Biochemist: How does a binder grip a patch of aromatic rings, prolines and other greasy side chains while also satisfying an arginine among them? That is the problem at this site on a DUF7734 domain-containing protein from Cyanobacterium.

The target sequence is: MNNLLFKIEEYSKDNPQLVVVVQAQDNGQNLEIMTFRGFSSNLTGATEYDPDLPVLSSSGIILSVDLLQAPYNPVNPQYIQQNLTPAQFEANFLS

The starting nanobody, numbered sequentially along its chain, is: DVQLVESGGGLVQPGGSLRLSCAASGRTFSLNTMGWFRQAPGKEREFIGAILVSAGSAYYALSEKGRFTISRDNSKNTLYLQMNSLRPEDTAVYYCAAGGLFGGDESDEFAYWGQGTLVTVSS

Predicted starting complex, target first:
């Protein structure tokens, strides 16, 4: 289990007005994950979603975290914070 | 250009379960989210939850207490609402909606609507 993604999910439960967008890499593939109210969705088109598997494997690497006002509008995203590194997110929003 | 048809409504006893279906047809490639709303007599239309068409997980209203589950079939053309432990206050017309955004929960944020299916919870 990827510990940072779990923390992001918990953060989103505590901040139910926010969408968290996560850019990650897992098994050589770039992933875009959205988290809202503790629920994460893989936006990278994984139509064969298996609910018994995590959205991000234990070896997956989170590259950046964006905080947005819900709802997420890809034409006009309402960023609160953009391109946070994992360290910046942990230091400023999880501490 | 998107048509939504709900089915599965009917009379059910308190404590019972019911699964609603929503069949989508037309130009479904433009859908972002699909979701469920309900409207009880004399009340405003109430958000239940929604799911990204491209993904398998749903999000729910803050007031939702875990009795309802949203899912879809592998074709992505059918949305389901599984309702368990039904109570008389769940009596409402249930609507399928589509064309919303991730994290959206307001009725005016969804572009397409079905005609609704009545669920009555009564002895």
């Amino acid at each position: 289990m990827n510990n940072l993604l779990f923390k992001i999910e918990e953060y989103s439960k505590d901040n139910p007005q926010l969408v968290v967008v996560v850019q990650a890499q897992d098994n050589g593939q770039n992933l875009e994950i959205m988290t809202f109210r503790g629920f994460s969705s893989n936006l990278t088109g994984a139509t064969e979603y298996d609910p018994d598997l995590p959205v991000l494997s234990s070896s997956g690497i989170i590259l950046s975290v964006d905080l947005l006002q819900a709802p997420y509008n890809p034409v006009n995203p309402q960023y609160i914070q953009q391109n946070l590194t994992p360290a910046q997110f942990e230091a400023n929003f999880l501490s | 250009d998107v048509q939504l048809v709900e089915s599965g409504g009917g009379l059910v006893q308190p404590g019972g379960s019911l699964r609603l279906s929503c069949a989508a047809s037309g130009r479904t490639f433009s859908l972002n989210t699909m979701g469920w709303f309900r409207q009880a007599p004399g009340k405003e239309r109430e958000f239940i939850g929604a799911i990204l068409v491209s993904a398998g997980s749903a999000y729910y209203a803050l007031s939702e207490k875990g009795r309802f589950t949203i899912s879809r079939d592998n074709s992505k053309n059918t949305l389901y609402l599984q309702m368990n432990s039904l109570r008389p206050e769940d009596t409402a017309v249930y609507y399928c909606a589509a064309g919303g955004l991730f994290g959206g929960d307001e009725s005016d944020e969804f572009a397409y609507w079905g005609q609704g299916t009545l669920v009555t919870v009564s002895s």

Structural biologist: Bear in mind that all the structures and binding outcomes here are computed predictions, not measurements.

Biochemist: Take S54K+S57N, in CDR2. Binder S54 grazes target A46, while S57 hydrogen-bonds to target S41 and the S40 backbone. Is my colleague right to expect poorer binding?

Structural biologist: No, predicted binding is stronger, and this becomes the working design. K54 brushes target Y49, and N57 rests against target F39. Binder F102 gains target L43 and P74, and binder E109 gains P71, though binder L62 loses R37. The added packing may outweigh the lost hydrogen bonds, but neither mutation can be credited alone.

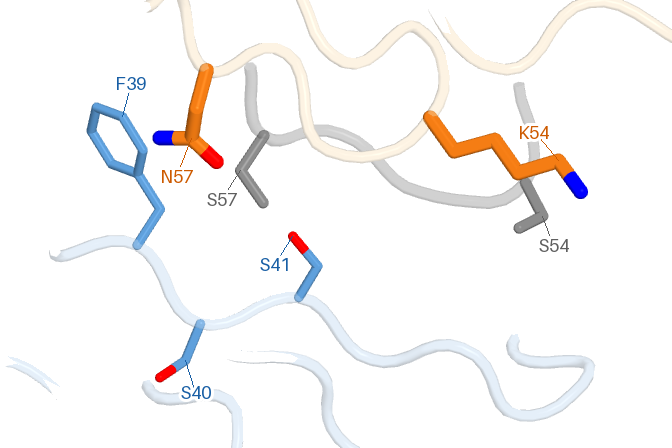
S54K+S57N is shown near target F39, S40 and S41, with old side chains gray, new ones orange and target residues blue. Each close-up shows one of several predicted models, with close polar atoms joined by dashes; the text goes by what most predictions agree on, which may be fewer bonds.

Biochemist: In CDR3, F102 nestles against target M34, L43, Y72 and P74, with a backbone hydrogen bond to Y72. Binder D105 forms a salt bridge with target R37. What does F102Y+D105Y do to binding?

Structural biologist: Predicted strength falls sharply, and no reliable pose emerges. Losing the charge pair could hurt, as could bringing a hydroxyl into greasy surroundings.

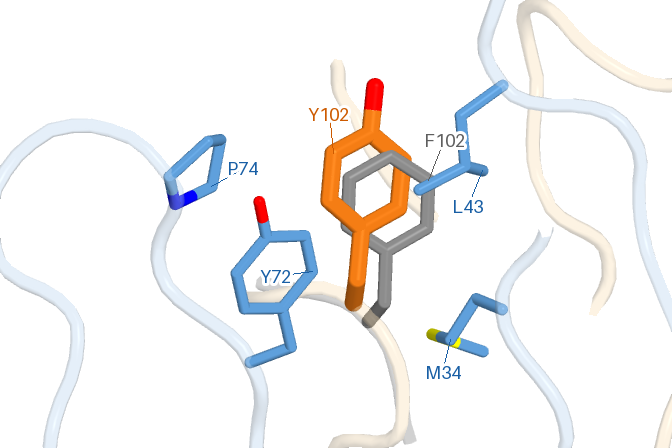
F102Y is shown with target M34, L43, Y72 and P74.

Biochemist: Would F102Y+E109A raise or lower binding? Besides changing that ring, it trims a glutamate lying against target P71.

Structural biologist: Lower it greatly, the prediction says, leaving the placement uncertain. Suspicion falls on the shared tyrosine, although alanine may also give up useful contact.

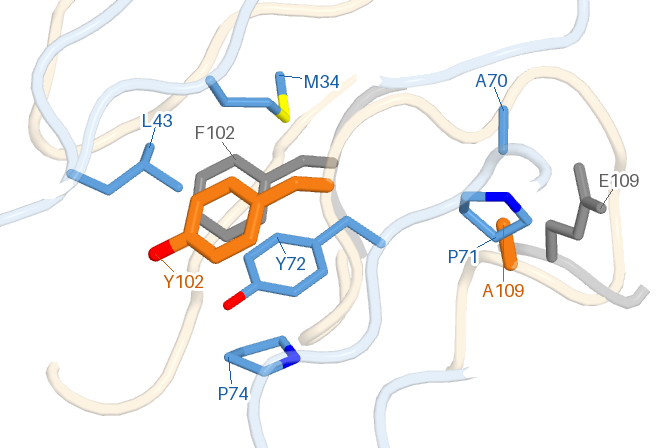
F102Y+E109A is shown with target M34, L43, A70, P71, Y72 and P74.

Biochemist: Is F102Y alone, at the ring touching target M34 and L43, tighter or looser than the working design?

Structural biologist: Much looser, as modelled, with no dependable pose. In this background one hydroxyl is enough, perhaps because it sheds water without adequate compensation.

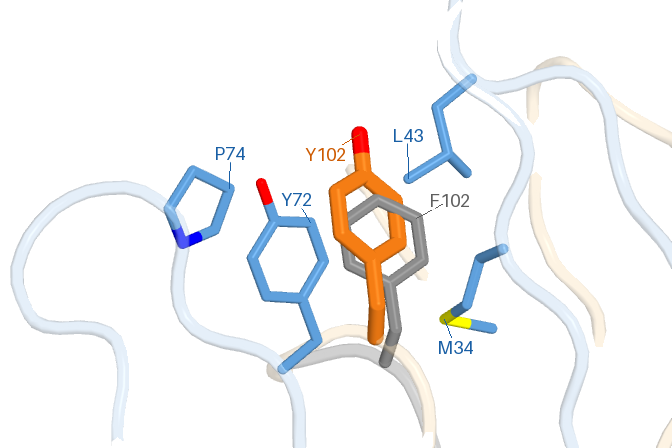
F102Y is shown among target M34, L43, Y72 and P74.

Biochemist: Binder Y59 leans on target F36 and R37, and G104 just reaches target P71. Is Y59F+G104N an upgrade?

Structural biologist: No, a large predicted downgrade, without a trustworthy geometry. The Y59 hydroxyl may matter, or CDR3 may need glycine's small size and flexibility; this pair cannot distinguish them.

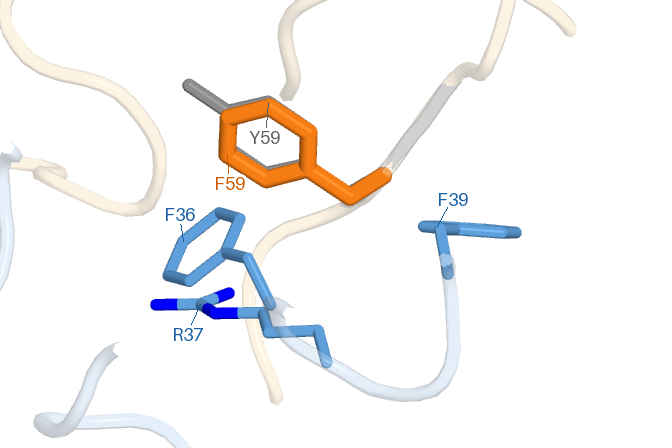
Y59F is laid onto the earlier design's pose beside target F36, R37 and F39.

Biochemist: How does G100E+F102Y stack up against the working design? G100 has no lasting target contact, while F102 sits among target M34, L43, Y72 and P74.

Structural biologist: Ahead of it in the prediction, so both mutations carry forward. Y102 keeps those neighbours and the backbone hydrogen bond, while E100 makes no stable contact. Since F102Y alone fares badly, E100 apparently makes tyrosine acceptable. The contacts don't explain how; an effect on loop shape is one guess.

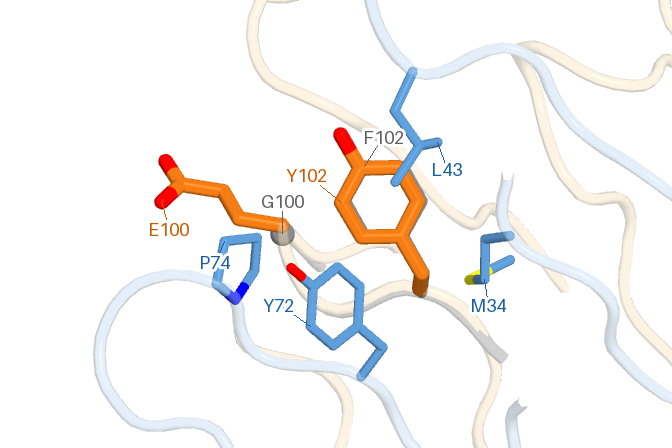
G100E+F102Y is shown with target M34, L43, Y72 and P74.

Biochemist: E106R reverses a charge on a binder residue with no persistent target contact. My colleague expects weaker binding. Do you agree?

Structural biologist: No, computed binding is comparable. Arginine finds no steady partner either, which probably explains the indifference. The working design keeps E106.

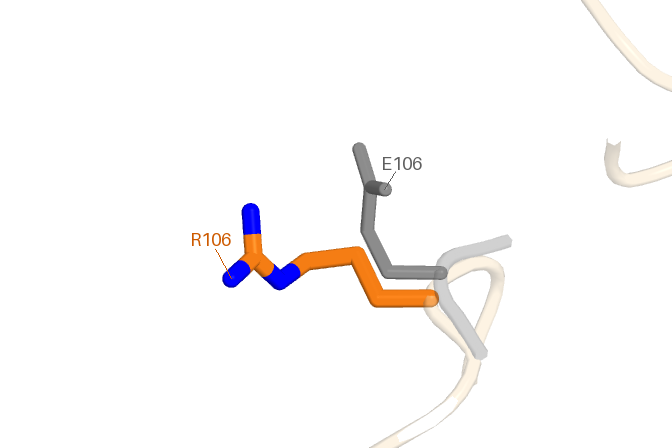
E106R is shown with no target residue close enough to draw.

Biochemist: Binder L52 touches target F36. K54 now lies against target L43 and hydrogen-bonds to the backbones of L43 and G45. What is the impact of L52Q+K54W?

Structural biologist: Modelled binding weakens greatly, and the pose is unresolved. Glutamine puts a polar group at a hydrophobic contact, while tryptophan replaces a flexible amine with rigid bulk. Either could be responsible.

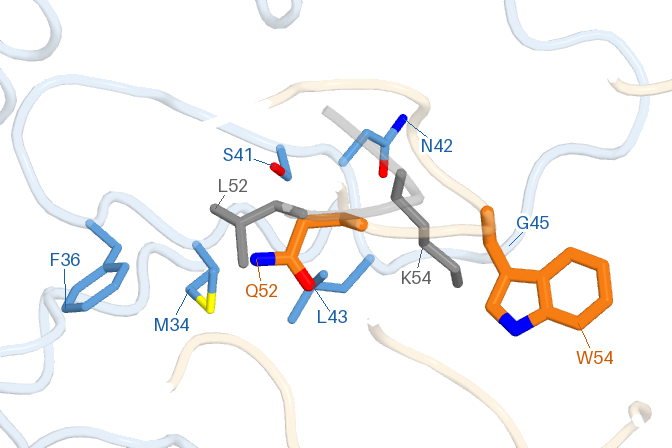
L52Q+K54W is shown with target M34, F36, S41, N42, L43 and G45.

Biochemist: Would D105P, replacing the aspartate paired with target R37, be expected to raise or lower binding?

Structural biologist: Lower it, most likely by a lot, and no convincing arrangement is predicted. Proline cannot form the salt bridge, but it also constrains the backbone, so charge may be only part of the cost.

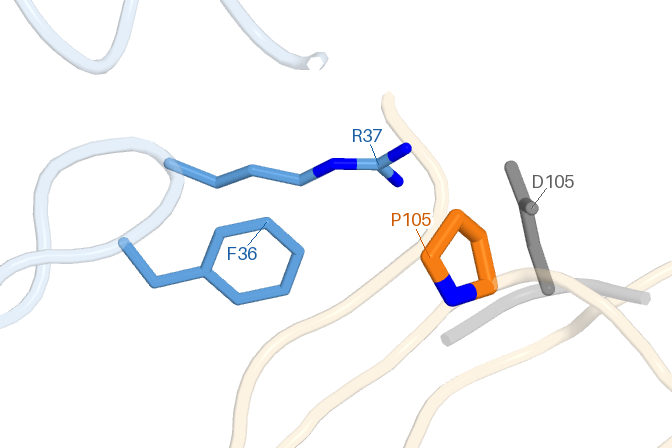
D105P is shown beside target F36 and R37.

Biochemist: Binder N57 rests against target F39. Is N57F an upgrade?

Structural biologist: Yes, a predicted upgrade, and it joins the working design. F57 contacts both target R37 and F39, while binder A55 shifts from target S41 to F39. A broad ring plausibly covers the aromatic neighbour and the arginine side chain better than a small amide can.

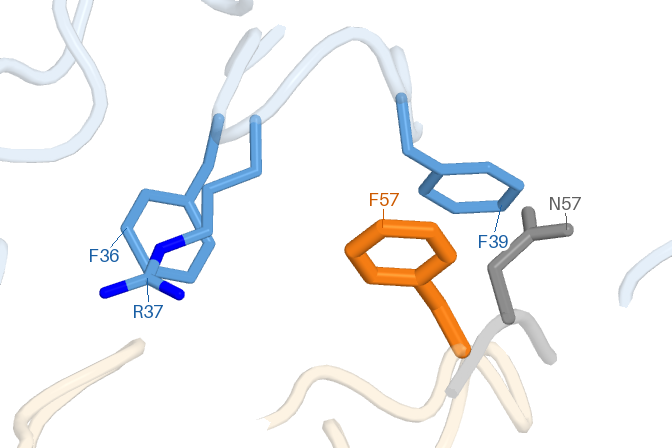
N57F is shown with target F36, R37 and F39.

Biochemist: L31, in CDR1, has no consistent contact with the target. How does the L31I mutant compare?

Structural biologist: Roughly level in predicted binding. Isoleucine doesn't engage the target either, so this conservative swap probably has little to act on. L31 stays.

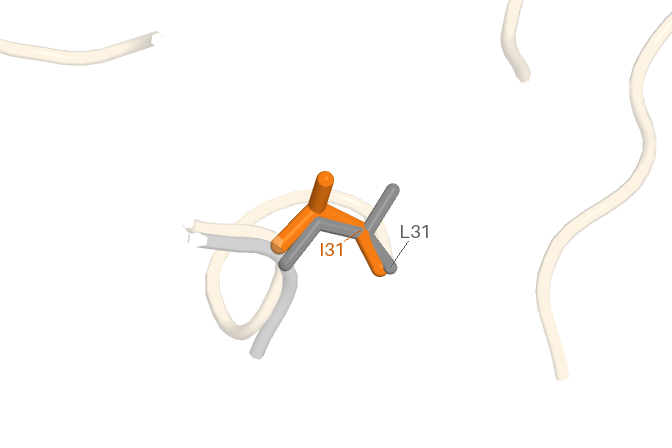
L31I is shown with no target residue near enough to include.

Biochemist: Binder F57 spans target R37 and F39, and L101 meets target P71 and N73. Does F57M+L101S bind more poorly, as my colleague suspects?

Structural biologist: Yes, the prediction agrees with your colleague. M57 keeps F39 but loses R37, while S101 still reaches both of leucine's partners. Reduced hydrophobic coverage at either position could explain it.

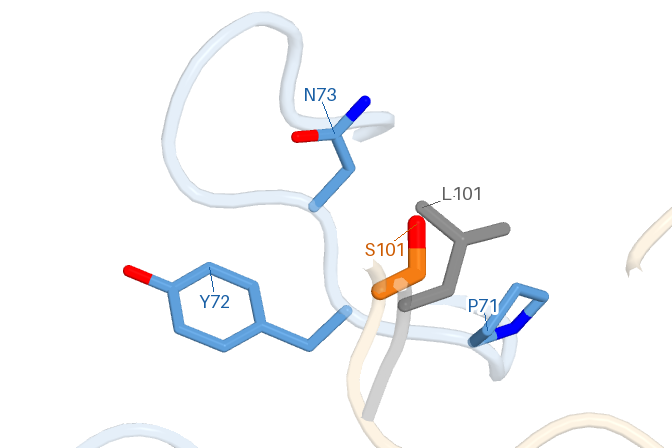
L101S is shown with target P71, Y72 and N73.

Biochemist: Binder Y102 sits among target M34, L43, Y72 and P74, while G104 skims target F36 and P71. How does Y102F+G104F affect binding?

Structural biologist: Computed strength drops steeply. F102 retains the tyrosine's contacts and F104 settles against P71, so the contacts offer little explanation. The loop may need glycine, or phenylalanine at 102 may suit E100 poorly.

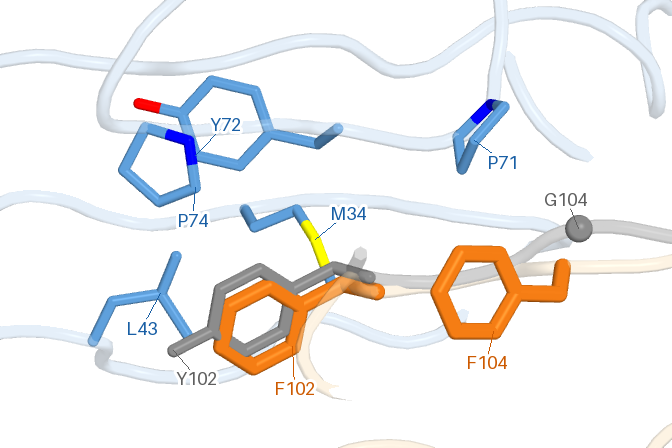
Y102F+G104F is shown with target M34, L43, P71, Y72 and P74.

Biochemist: Binder K54 now only brushes target Y49, and Y59 still leans on target F36 and R37. Should K54D+Y59R raise or lower binding?

Structural biologist: Lower it substantially, by prediction, with no settled pose. R59 would remove an aromatic ring and put positive charge near R37, though the charge reversal at 54 could also contribute.

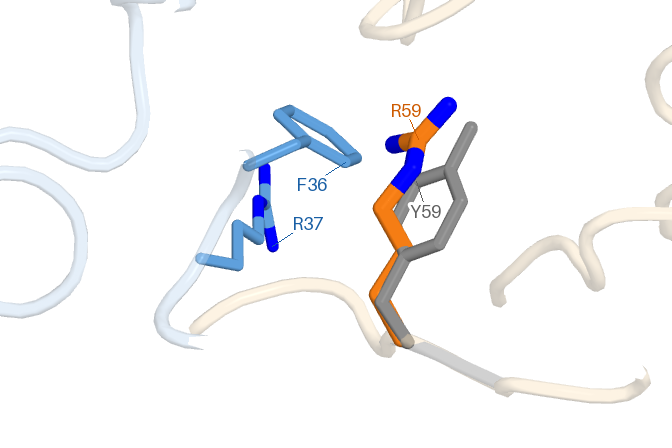
Y59R is laid onto the earlier design's pose beside target F36 and R37.

Biochemist: G104Y changes only the glycine that skims target F36 and P71. Tighter or looser?

Structural biologist: Far looser in the model, even though Y104 lies against P71. Added contact need not help. I infer that the loop needs glycine's compactness or backbone freedom, which also fits the mutants carrying asparagine or phenylalanine there.

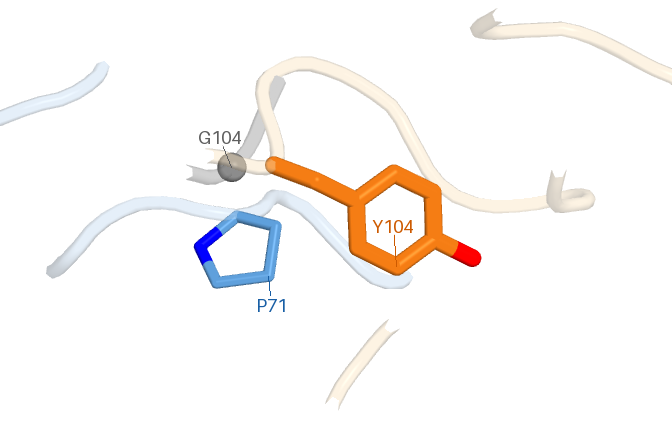
G104Y is shown beside target P71.

Biochemist: Is F57S+D105E an upgrade? F57 covers target R37 and F39, and D105 pairs with that same arginine.

Structural biologist: No, a predicted downgrade. E105 preserves the salt bridge, but S57 touches only F39. Binder A55 loses F39, although binder L52 and K54 regain target F36 and L43, respectively. Losing the ring is a plausible cause, but the longer acid may share the blame.

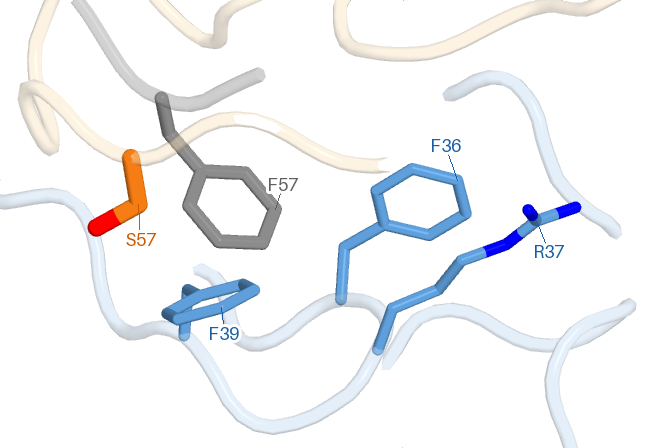
F57S is shown with target F36, R37 and F39.

Biochemist: Which design comes out best overall?

Structural biologist: The one carrying S54K+S57F+G100E+F102Y relative to the start. Its predicted binding is far better, and its interface is modelled with confidence.

Its sequence is: DVQLVESGGGLVQPGGSLRLSCAASGRTFSLNTMGWFRQAPGKEREFIGAILVKAGFAYYALSEKGRFTISRDNSKNTLYLQMNSLRPEDTAVYYCAAGELYGGDESDEFAYWGQGTLVTVSS

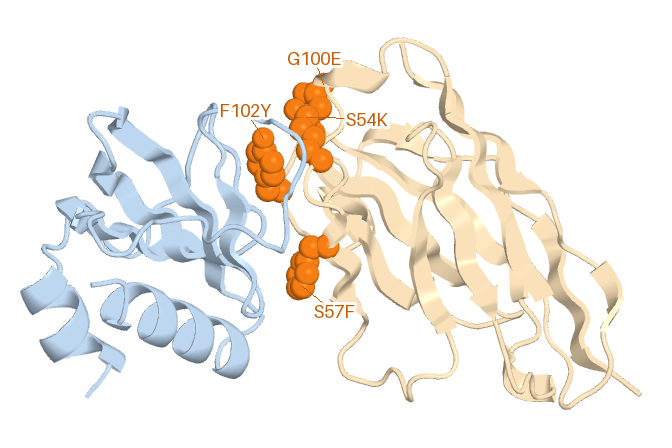
The whole final complex is shown with the target pale blue, the binder pale orange and side chains that differ from the start as orange spheres.

Biochemist: So what does this target want from a binder?

Structural biologist: The predictions favor aromatic coverage of two patches. In CDR2, F57 covers target R37 and F39, and Y59 covers target F36 and R37, with the clearest evidence for the ring at 57. In CDR3, Y102 fits among target M34, L43, Y72 and P74 and makes a backbone hydrogen bond to Y72, but tyrosine is favored only alongside binder E100.

Target R37 also gets polar partners: an acid at binder position 105 and a backbone hydrogen bond from binder Y60. Around these, binder A55 meets target F39, L62 meets target P16, L101 meets target P71 and N73, and E109 meets target P71.

The predictions argue against bulk at binder G104 and proline at 105. More tentatively, since these mutations come in pairs, they disfavor polar replacements for binder L52 or L101, arginine at 59, and giving up the ring at 57.